Scientist: A phenylalanine stands out on the helical face of this target, a zinc ribbon domain-containing protein from Gammaproteobacteria, and a 91-residue minibinder is modelled against it.

The target sequence is: MERCPCCNARLRERIVCARCQADLSVLIHSAQAAEAWLSIAMDYLATGELEQSITALEFSLALNKTQLAFVFRDFMIEQQTQKILNLLAEKQVLAAKQILYAMRGLFAYSAGLQKLNTFNDYLLLNPQP

The starting binder is: MKLTKEQRQAVKDNAKNFVRDVLEGDDKKIIKALDKVLNGYSDKQLASILKITNSPHSKDGKEFKKELAKVKTPEELEALVLKAVAKLEKQ

This is the structural model for those sequences.
């Protein structure tokens, strides 16, 4: 953290801002923990542990909202959306639902996932030969 | 996928720091070569870079870090990064 989040003054490695006197020790520790959780989330996705990845991402964002976390969230949404579309093209509706269920915490960030979930639920209720 | 200019820069800076950490130094010629490659990448390719540099326990992340530690020239870095991203794009 190079600048005070309250007044944008340079911190120069201080934990108390020289301009506005804000004590930043909790924010500095939260930012470091958020970086660790983001790395854990990326590692989970890379090993195929989708639900654990989303949980770790949610911990990271709760501790600090970073541009890297937003990039990773959107990457995950795009990657999993493509997997769902491929599964549906192969008529694997149950497999697609398993991914959609794991992704439910990210529906707020993707109208596409919400629409796919609705369509997938329709297919589950109306099986085709 | 669409990244803002700030997001693109954050991913590029993260990758440069990863390379500095692995090589235990700031080789200006190697970092310049990395910057050149990253500036030519799409938003999706940059997201792949972020994934592989921050997945220390995955097979692909371990392999990338191991090969990166052997890099000594800008040309070797460029070839490694291009190969790694091309591999991920096929998955």
């Amino acid at each position: 953290m190079e600048r005070c989040p309250c007044c944008n003054a340079r911190l120069r490695e201080r934990i108390v801002c020289a301009r506005c006197q804000a004590d930043l020790s909790v924010l500095i520790h939260s930012a470091q923990a958020a970086e660790a959780w983001l790395s854990i989330a990326m590692d989970y996705l890379a090993t195929g542990e989708l639900e654990q990845s989303i949980t770790a991402l949610e911990f990271s964002l709760a501790l600090n909202k970073t541009q890297l976390a937003f990039v990773f969230r959107d990457f995950m949404i795009e990657q999993q959306t493509q997997k769902i579309l491929n599964l549906l093209a192969e008529k694997q509706v149950l497999a697609a639902k398993q991914i959609l269920y794991a992704m439910r915490g990210l529906f707020a960030y993707s109208a596409g996932l919400q629409k796919l979930n609705t369509f997938n639920d329709y297919l589950l209720l109306n099986p085709q030969p | 996928m669409k990244l803002t200019k700030e997001q693109r820069q954050a991913v590029k800076d993260n990758a440069k720091n990863f390379v500095r950490d692995v090589l235990e130094g700031d080789d200006k010629k190697i970092i310049k070569a990395l910057d050149k490659v990253l500036n030519g990448y799409s938003d999706k390719q940059l997201a792949s870079i972020l994934k592989i540099t921050n997945s220390p326990h995955s097979k692909d992340g371990k392999e990338f870090k191991k090969e990166l530690a052997k890099v000594k020239t800008p040309e070797e870095l460029e070839a490694l990064v291009l190969k790694a991203v091309a591999k991920l794009e096929k998955q």

How do they meet?

Colleague: All structures and effects on binding here come from computation, not experiment. That phenylalanine, Phe75, belongs to a hydrophobic patch with the target's Met42, Leu68, Val71 and Phe72, bordered by the polar Ser39, Asp43 and Gln67. The binder covers it with its N-terminus and helices 1 and 3. Each trial is compared with the baseline, the best design so far.

Scientist: Can N54E/S58A be regarded as beneficial for engaging the target?

Colleague: No, it is predicted to be detrimental. The binder's Asn54, in helix 3, rests on the target's Met42 and has a backbone hydrogen bond to Ser39, while Ser58, in the following loop, has one to Asp43. The variant has no reliable pose. A charge beside Met42 may be unwelcome, but the replacements cannot be judged separately.

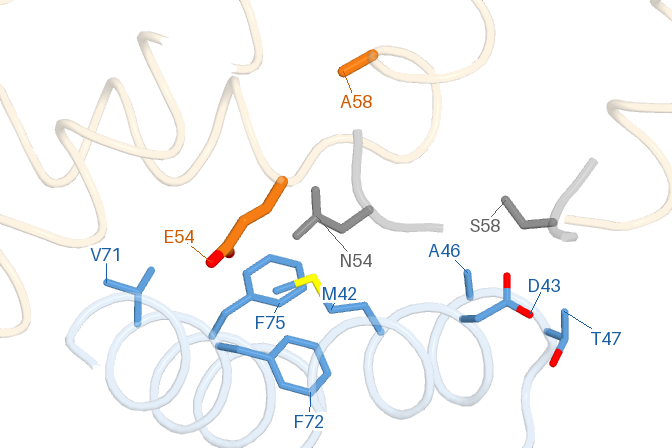
N54E/S58A near the target's Met42, Asp43 and Phe72, with old side chains gray, new ones orange and target residues blue. These views use one predicted model apiece and draw its polar contacts as dashes; the discussion ignores those that don't recur across predictions.

Scientist: Is E6Q/S58K worth synthesizing if I want tighter binding?

Colleague: No, it is expected to bind worse. The binder's Glu6, in helix 1, lies against the target's Gln67. Glutamine keeps its shape but removes its charge, and lysine at 58 brings a long, positive side chain near the target's Asp43. That sounds complementary, yet no convincing complex forms, and the original contacts do not say why.

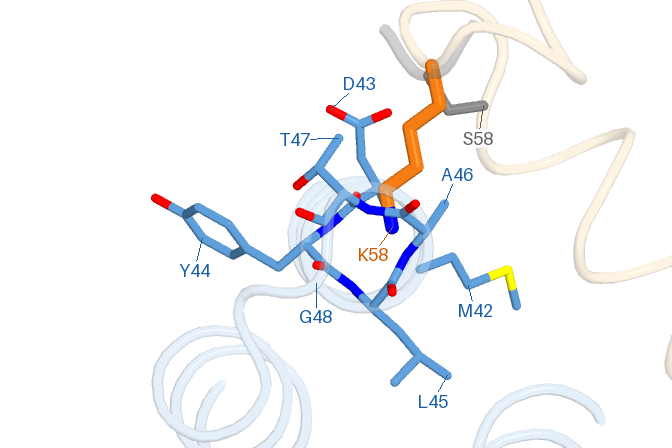
S58K beside the target's Asp43 and Ala46.

Scientist: Does L50Y leave affinity intact?

Colleague: No, predicted affinity drops. The binder's Leu50, in helix 3, sits against the target's Met42 and Leu68. With tyrosine the placement becomes uncertain, so I can only infer that a rigid ring with a hydroxyl fits this greasy surface less well than leucine.

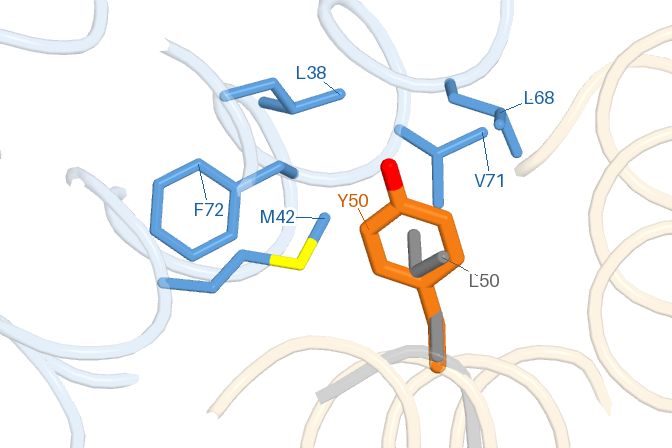
L50Y among the target's Met42, Leu68, Val71 and Phe72.

Scientist: Briefly, A10L and binding?

Colleague: The model says it impairs it. The binder's Ala10, in helix 1, only grazes the target's Gln67 and Leu68. Leucine might seem a way to fill that gap, but the variant finds no settled position. There may be too little room for it.

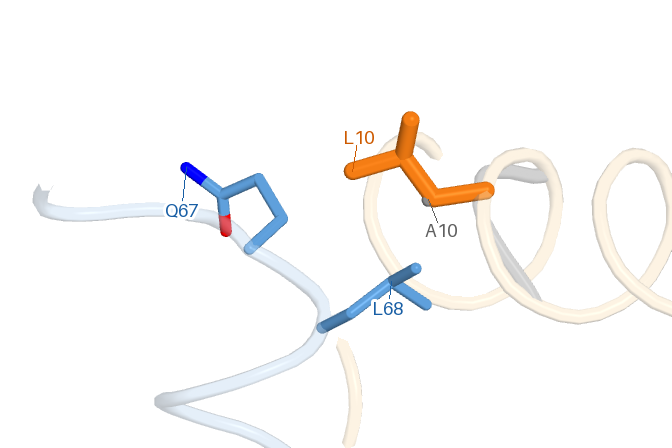
A10L next to the target's Gln67 and Leu68.

Scientist: Would Q7V/S55Q benefit the interaction?

Colleague: No, it is computed to be harmful. The binder's Gln7, in helix 1, hydrogen bonds to the target's Gln67 and leans on Val71. Ser55, in helix 3, hydrogen bonds to the backbone of the target's Met42. Valine cannot make a side-chain hydrogen bond, and glutamine may be too long to stand in for serine. Either could explain the poorly defined complex.

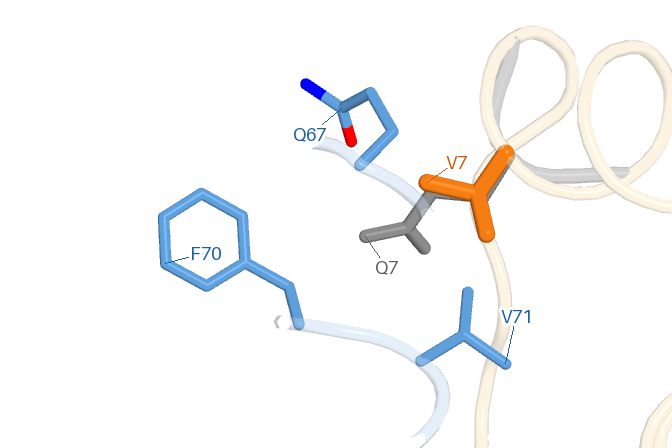
Q7V near the target's Gln67, Phe70 and Val71.

Scientist: Is Q7V/N54Q worth making?

Colleague: No, the prediction is weaker binding. Valine again removes the amide that meets the target's Gln67, while glutamine at binder position 54 pushes a polar group farther out near Met42. No dependable pose emerges. The recurrence of Q7V makes it a suspect, though it is not isolated.

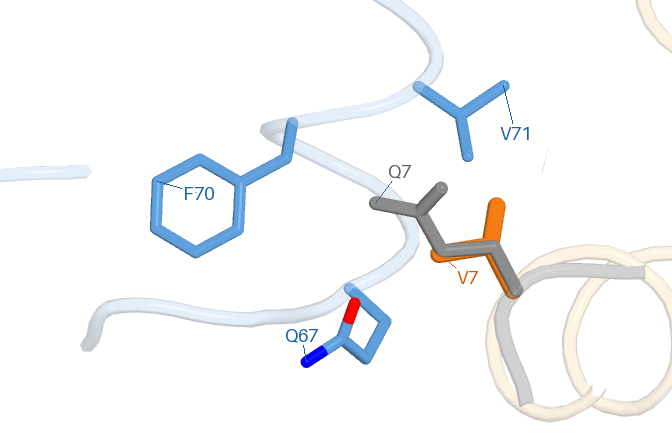
Q7V, from the Q7V/N54Q variant, with the target's Gln67 and Val71.

Scientist: Does affinity survive N14Q/L50S?

Colleague: No, it falls in the model. The binder's Asn14, in helix 1, touches the target's Leu68, as does Leu50. Glutamine lengthens the former, and serine strips most of the hydrophobic surface from the latter. The new contacts are unresolved, but I suspect the loss of leucine's cover over Met42 and Leu68.

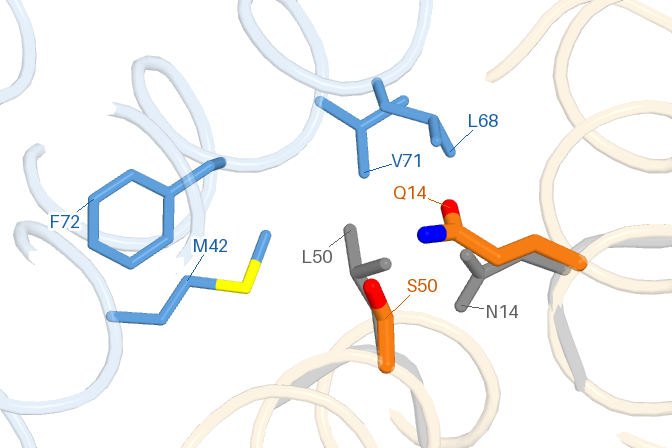
N14Q/L50S around the target's Met42, Leu68 and Val71.

Scientist: What does Q7L/K44M do to binding?

Colleague: It is predicted to impair it. Leucine at binder position 7 could suit the target's Val71, but it cannot hydrogen bond to Gln67. The binder's Lys44, in helix 3, just brushes the target's Glu78, and methionine forfeits any charge attraction there. Without a trustworthy pose, the cost cannot be divided between them.

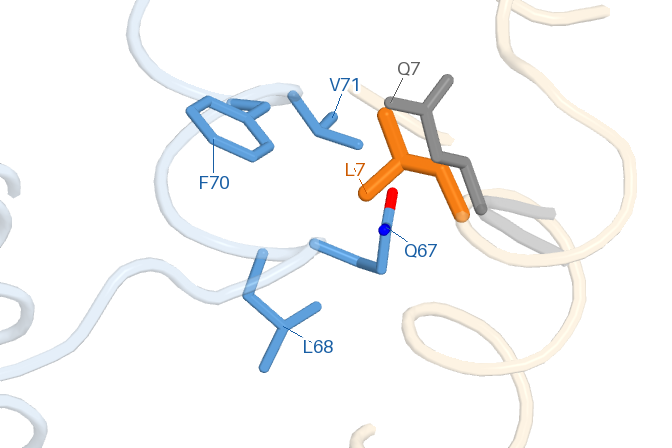
Q7L facing the target's Gln67, Leu68 and Val71.

Scientist: Can Q7D/P56E be counted as beneficial?

Colleague: No, it is computed to be detrimental. Aspartate at binder position 7 is shorter than glutamine and puts a charge by the target's Val71. The binder's Pro56, in helix 3, skims the target's Ser39 and Asp43, so glutamate there might repel Asp43. Both explanations are tentative, since the docking is uncertain.

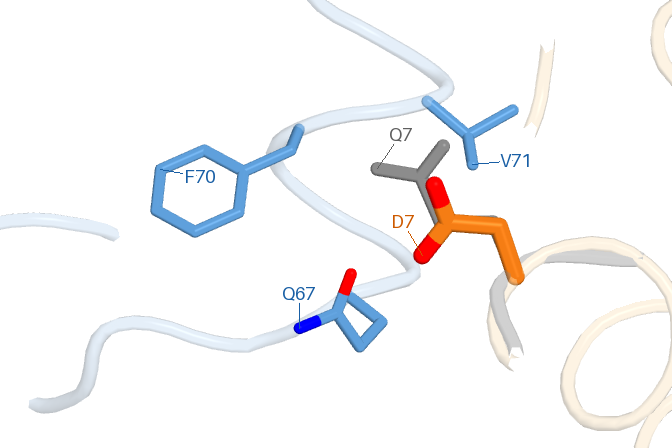
Q7D alongside the target's Gln67, Phe70 and Val71.

Scientist: Is P56G worth synthesizing?

Colleague: Yes, likely so, as it is predicted to bind better. Where the binder's proline makes only glancing contact, Gly56 forms a backbone hydrogen bond to the target's Asp43. Glycine has the backbone NH that proline lacks, and its flexibility may let the end of helix 3 settle. This becomes the baseline, in which the binder's Ser58 rests on the target's Ala46.

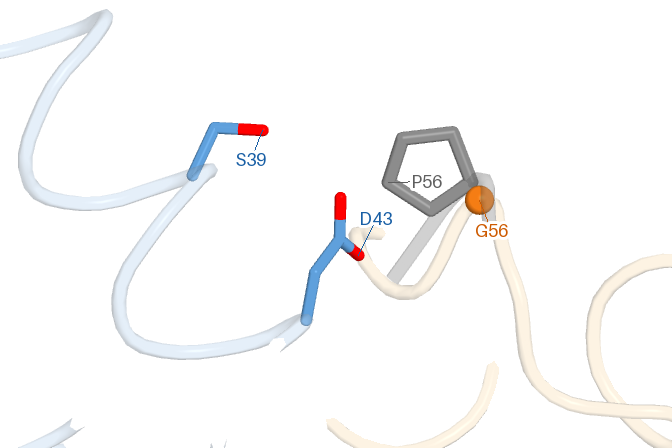
P56G by the target's Ser39 and Asp43.

Scientist: Does N14D/I49L preserve affinity?

Colleague: No, predicted affinity drops sharply. Aspartate keeps the size of the binder's Asn14 but sets a negative charge against the target's Leu68, which is plausibly costly. Ile49, in helix 3, has no lasting contact with the target, though leucine could alter the binder's own packing. The pose is too doubtful to distinguish these effects.

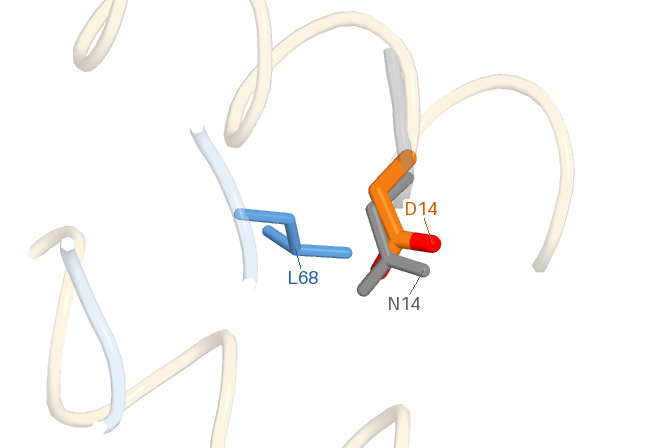
N14D opposite the target's Leu68.

Scientist: In short, S58M and binding?

Colleague: It impairs it greatly in the prediction. The binder's small Ser58 fits against the target's Ala46, and with methionine there is no well-defined complex. The loop may lie too close for a long side chain. Lysine and alanine also appear here in poorer variants, albeit with other replacements, so serine's hydroxyl could matter as well as its size.

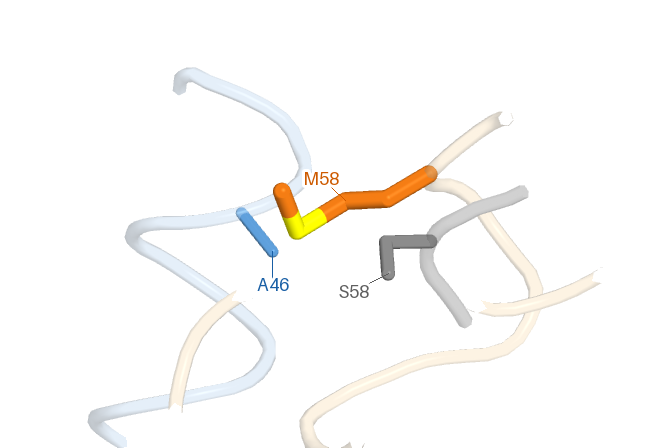
S58M next to the target's Ala46.

Scientist: Is G25S/N54V beneficial for engaging the target?

Colleague: Yes, the predicted benefit is large. In the baseline, the binder's Asn54 contacts only the target's Met42. Val54 keeps that contact and reaches Phe72, and the binder's Leu50 gains contact with Phe75. A compact nonpolar side chain seems to suit this spot, consistent with the poorer variants bearing glutamate or glutamine. Binder position 25, in a loop, has no steady target contact as glycine or serine, though this trial cannot exclude an indirect effect. Both replacements join Gly56 in the baseline.

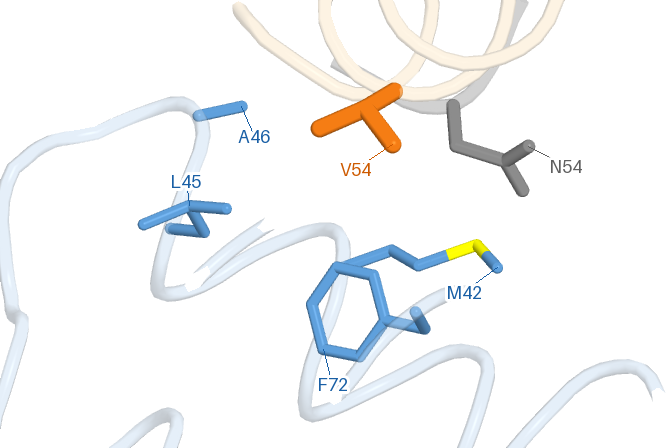
N54V among the target's Met42, Leu45, Ala46 and Phe72.

Scientist: Is K51V/G56P worth making for tighter binding?

Colleague: No, it is expected to bind far worse. The binder's Lys51, in helix 3, lies on the target's Phe75. Lysine's long carbon chain can cover an aromatic ring that valine may not reach. Gly56 has no persistent target contact in this baseline, but restoring proline constrains the backbone again. Either might account for the lack of a credible pose.

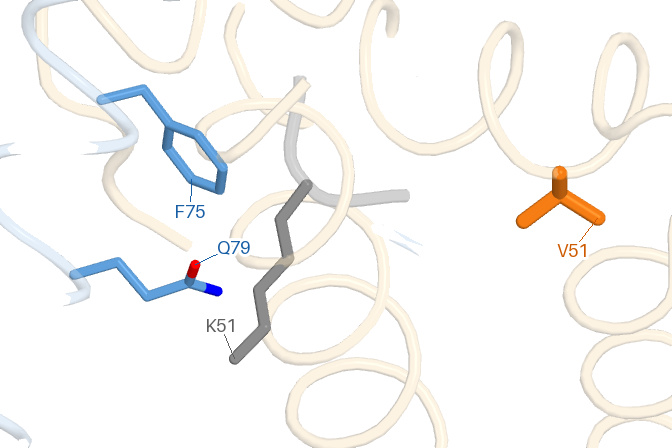
K51V near the target's Phe75 and Gln79.

Scientist: Does V54N leave affinity intact?

Colleague: No, computed affinity falls steeply. A polar amide replaces the binder's valine against the target's Met42 and Phe72, and the binder loses its clear placement. Because Ser25 is still present, this isolates position 54: the earlier gain depends on valine, probably through its hydrophobic fit.

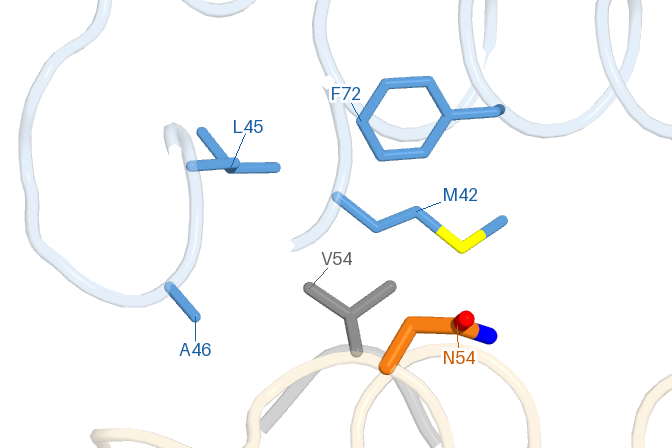
V54N beside the target's Met42 and Phe72.

Scientist: And D35E/K51V, what is the effect on binding?

Colleague: A large predicted impairment, again without a reliable pose. The binder's Asp35, in helix 2, makes no sustained contact with the target, and glutamate is a conservative replacement. Valine once more removes the lysine lying on the target's Phe75. That points toward K51V, although it never appears alone.

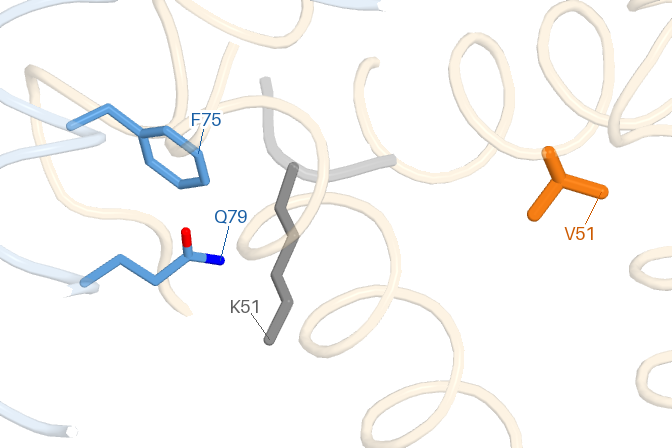
K51V, from the D35E/K51V variant, with the target's Phe75 and Gln79.

Scientist: Which design comes out best overall?

Colleague: The one carrying G25S/N54V/P56G. It is predicted to bind far better than the start, with a confidently modelled interface.

Its sequence is: MKLTKEQRQAVKDNAKNFVRDVLESDDKKIIKALDKVLNGYSDKQLASILKITVSGHSKDGKEFKKELAKVKTPEELEALVLKAVAKLEKQ

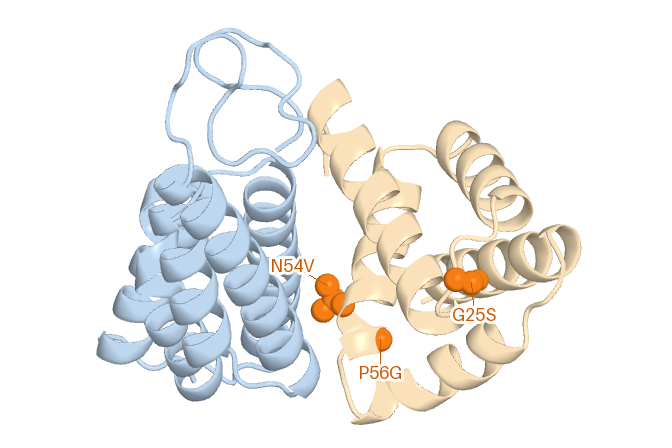
The final complex, with the target pale blue, the binder pale orange and side chains that differ from the start as orange spheres.

Scientist: So what does this target want from a binder?

Colleague: The predictions favor close nonpolar packing on its hydrophobic patch. The clearest preference is for a compact hydrophobic side chain at binder position 54, where valine meets the target's Met42 and Phe72. Beside it, the binder's Leu50 covers Val71 and Phe75, and its long Lys51 also lies on Phe75.

At the binder's N-terminal end, Met1 rests on the target's Asp74 and Phe75 and has a backbone hydrogen bond to Glu78, while Leu3 and Val11 cover Val71. The predictions also favor keeping the binder's neutral amides, Gln7 against Gln67 and Val71 and Asn14 against Leu68, though that evidence comes from paired replacements. Around the binder's His57, which hydrogen bonds to the target's Asp43, they favor small residues: glycine over proline at 56, and serine at 58.

They argue against extra bulk at binder positions 10, 50 and 58 and a polar side chain at 54, and, less certainly, against a negative charge at 7 or 14 or a shorter side chain at 51.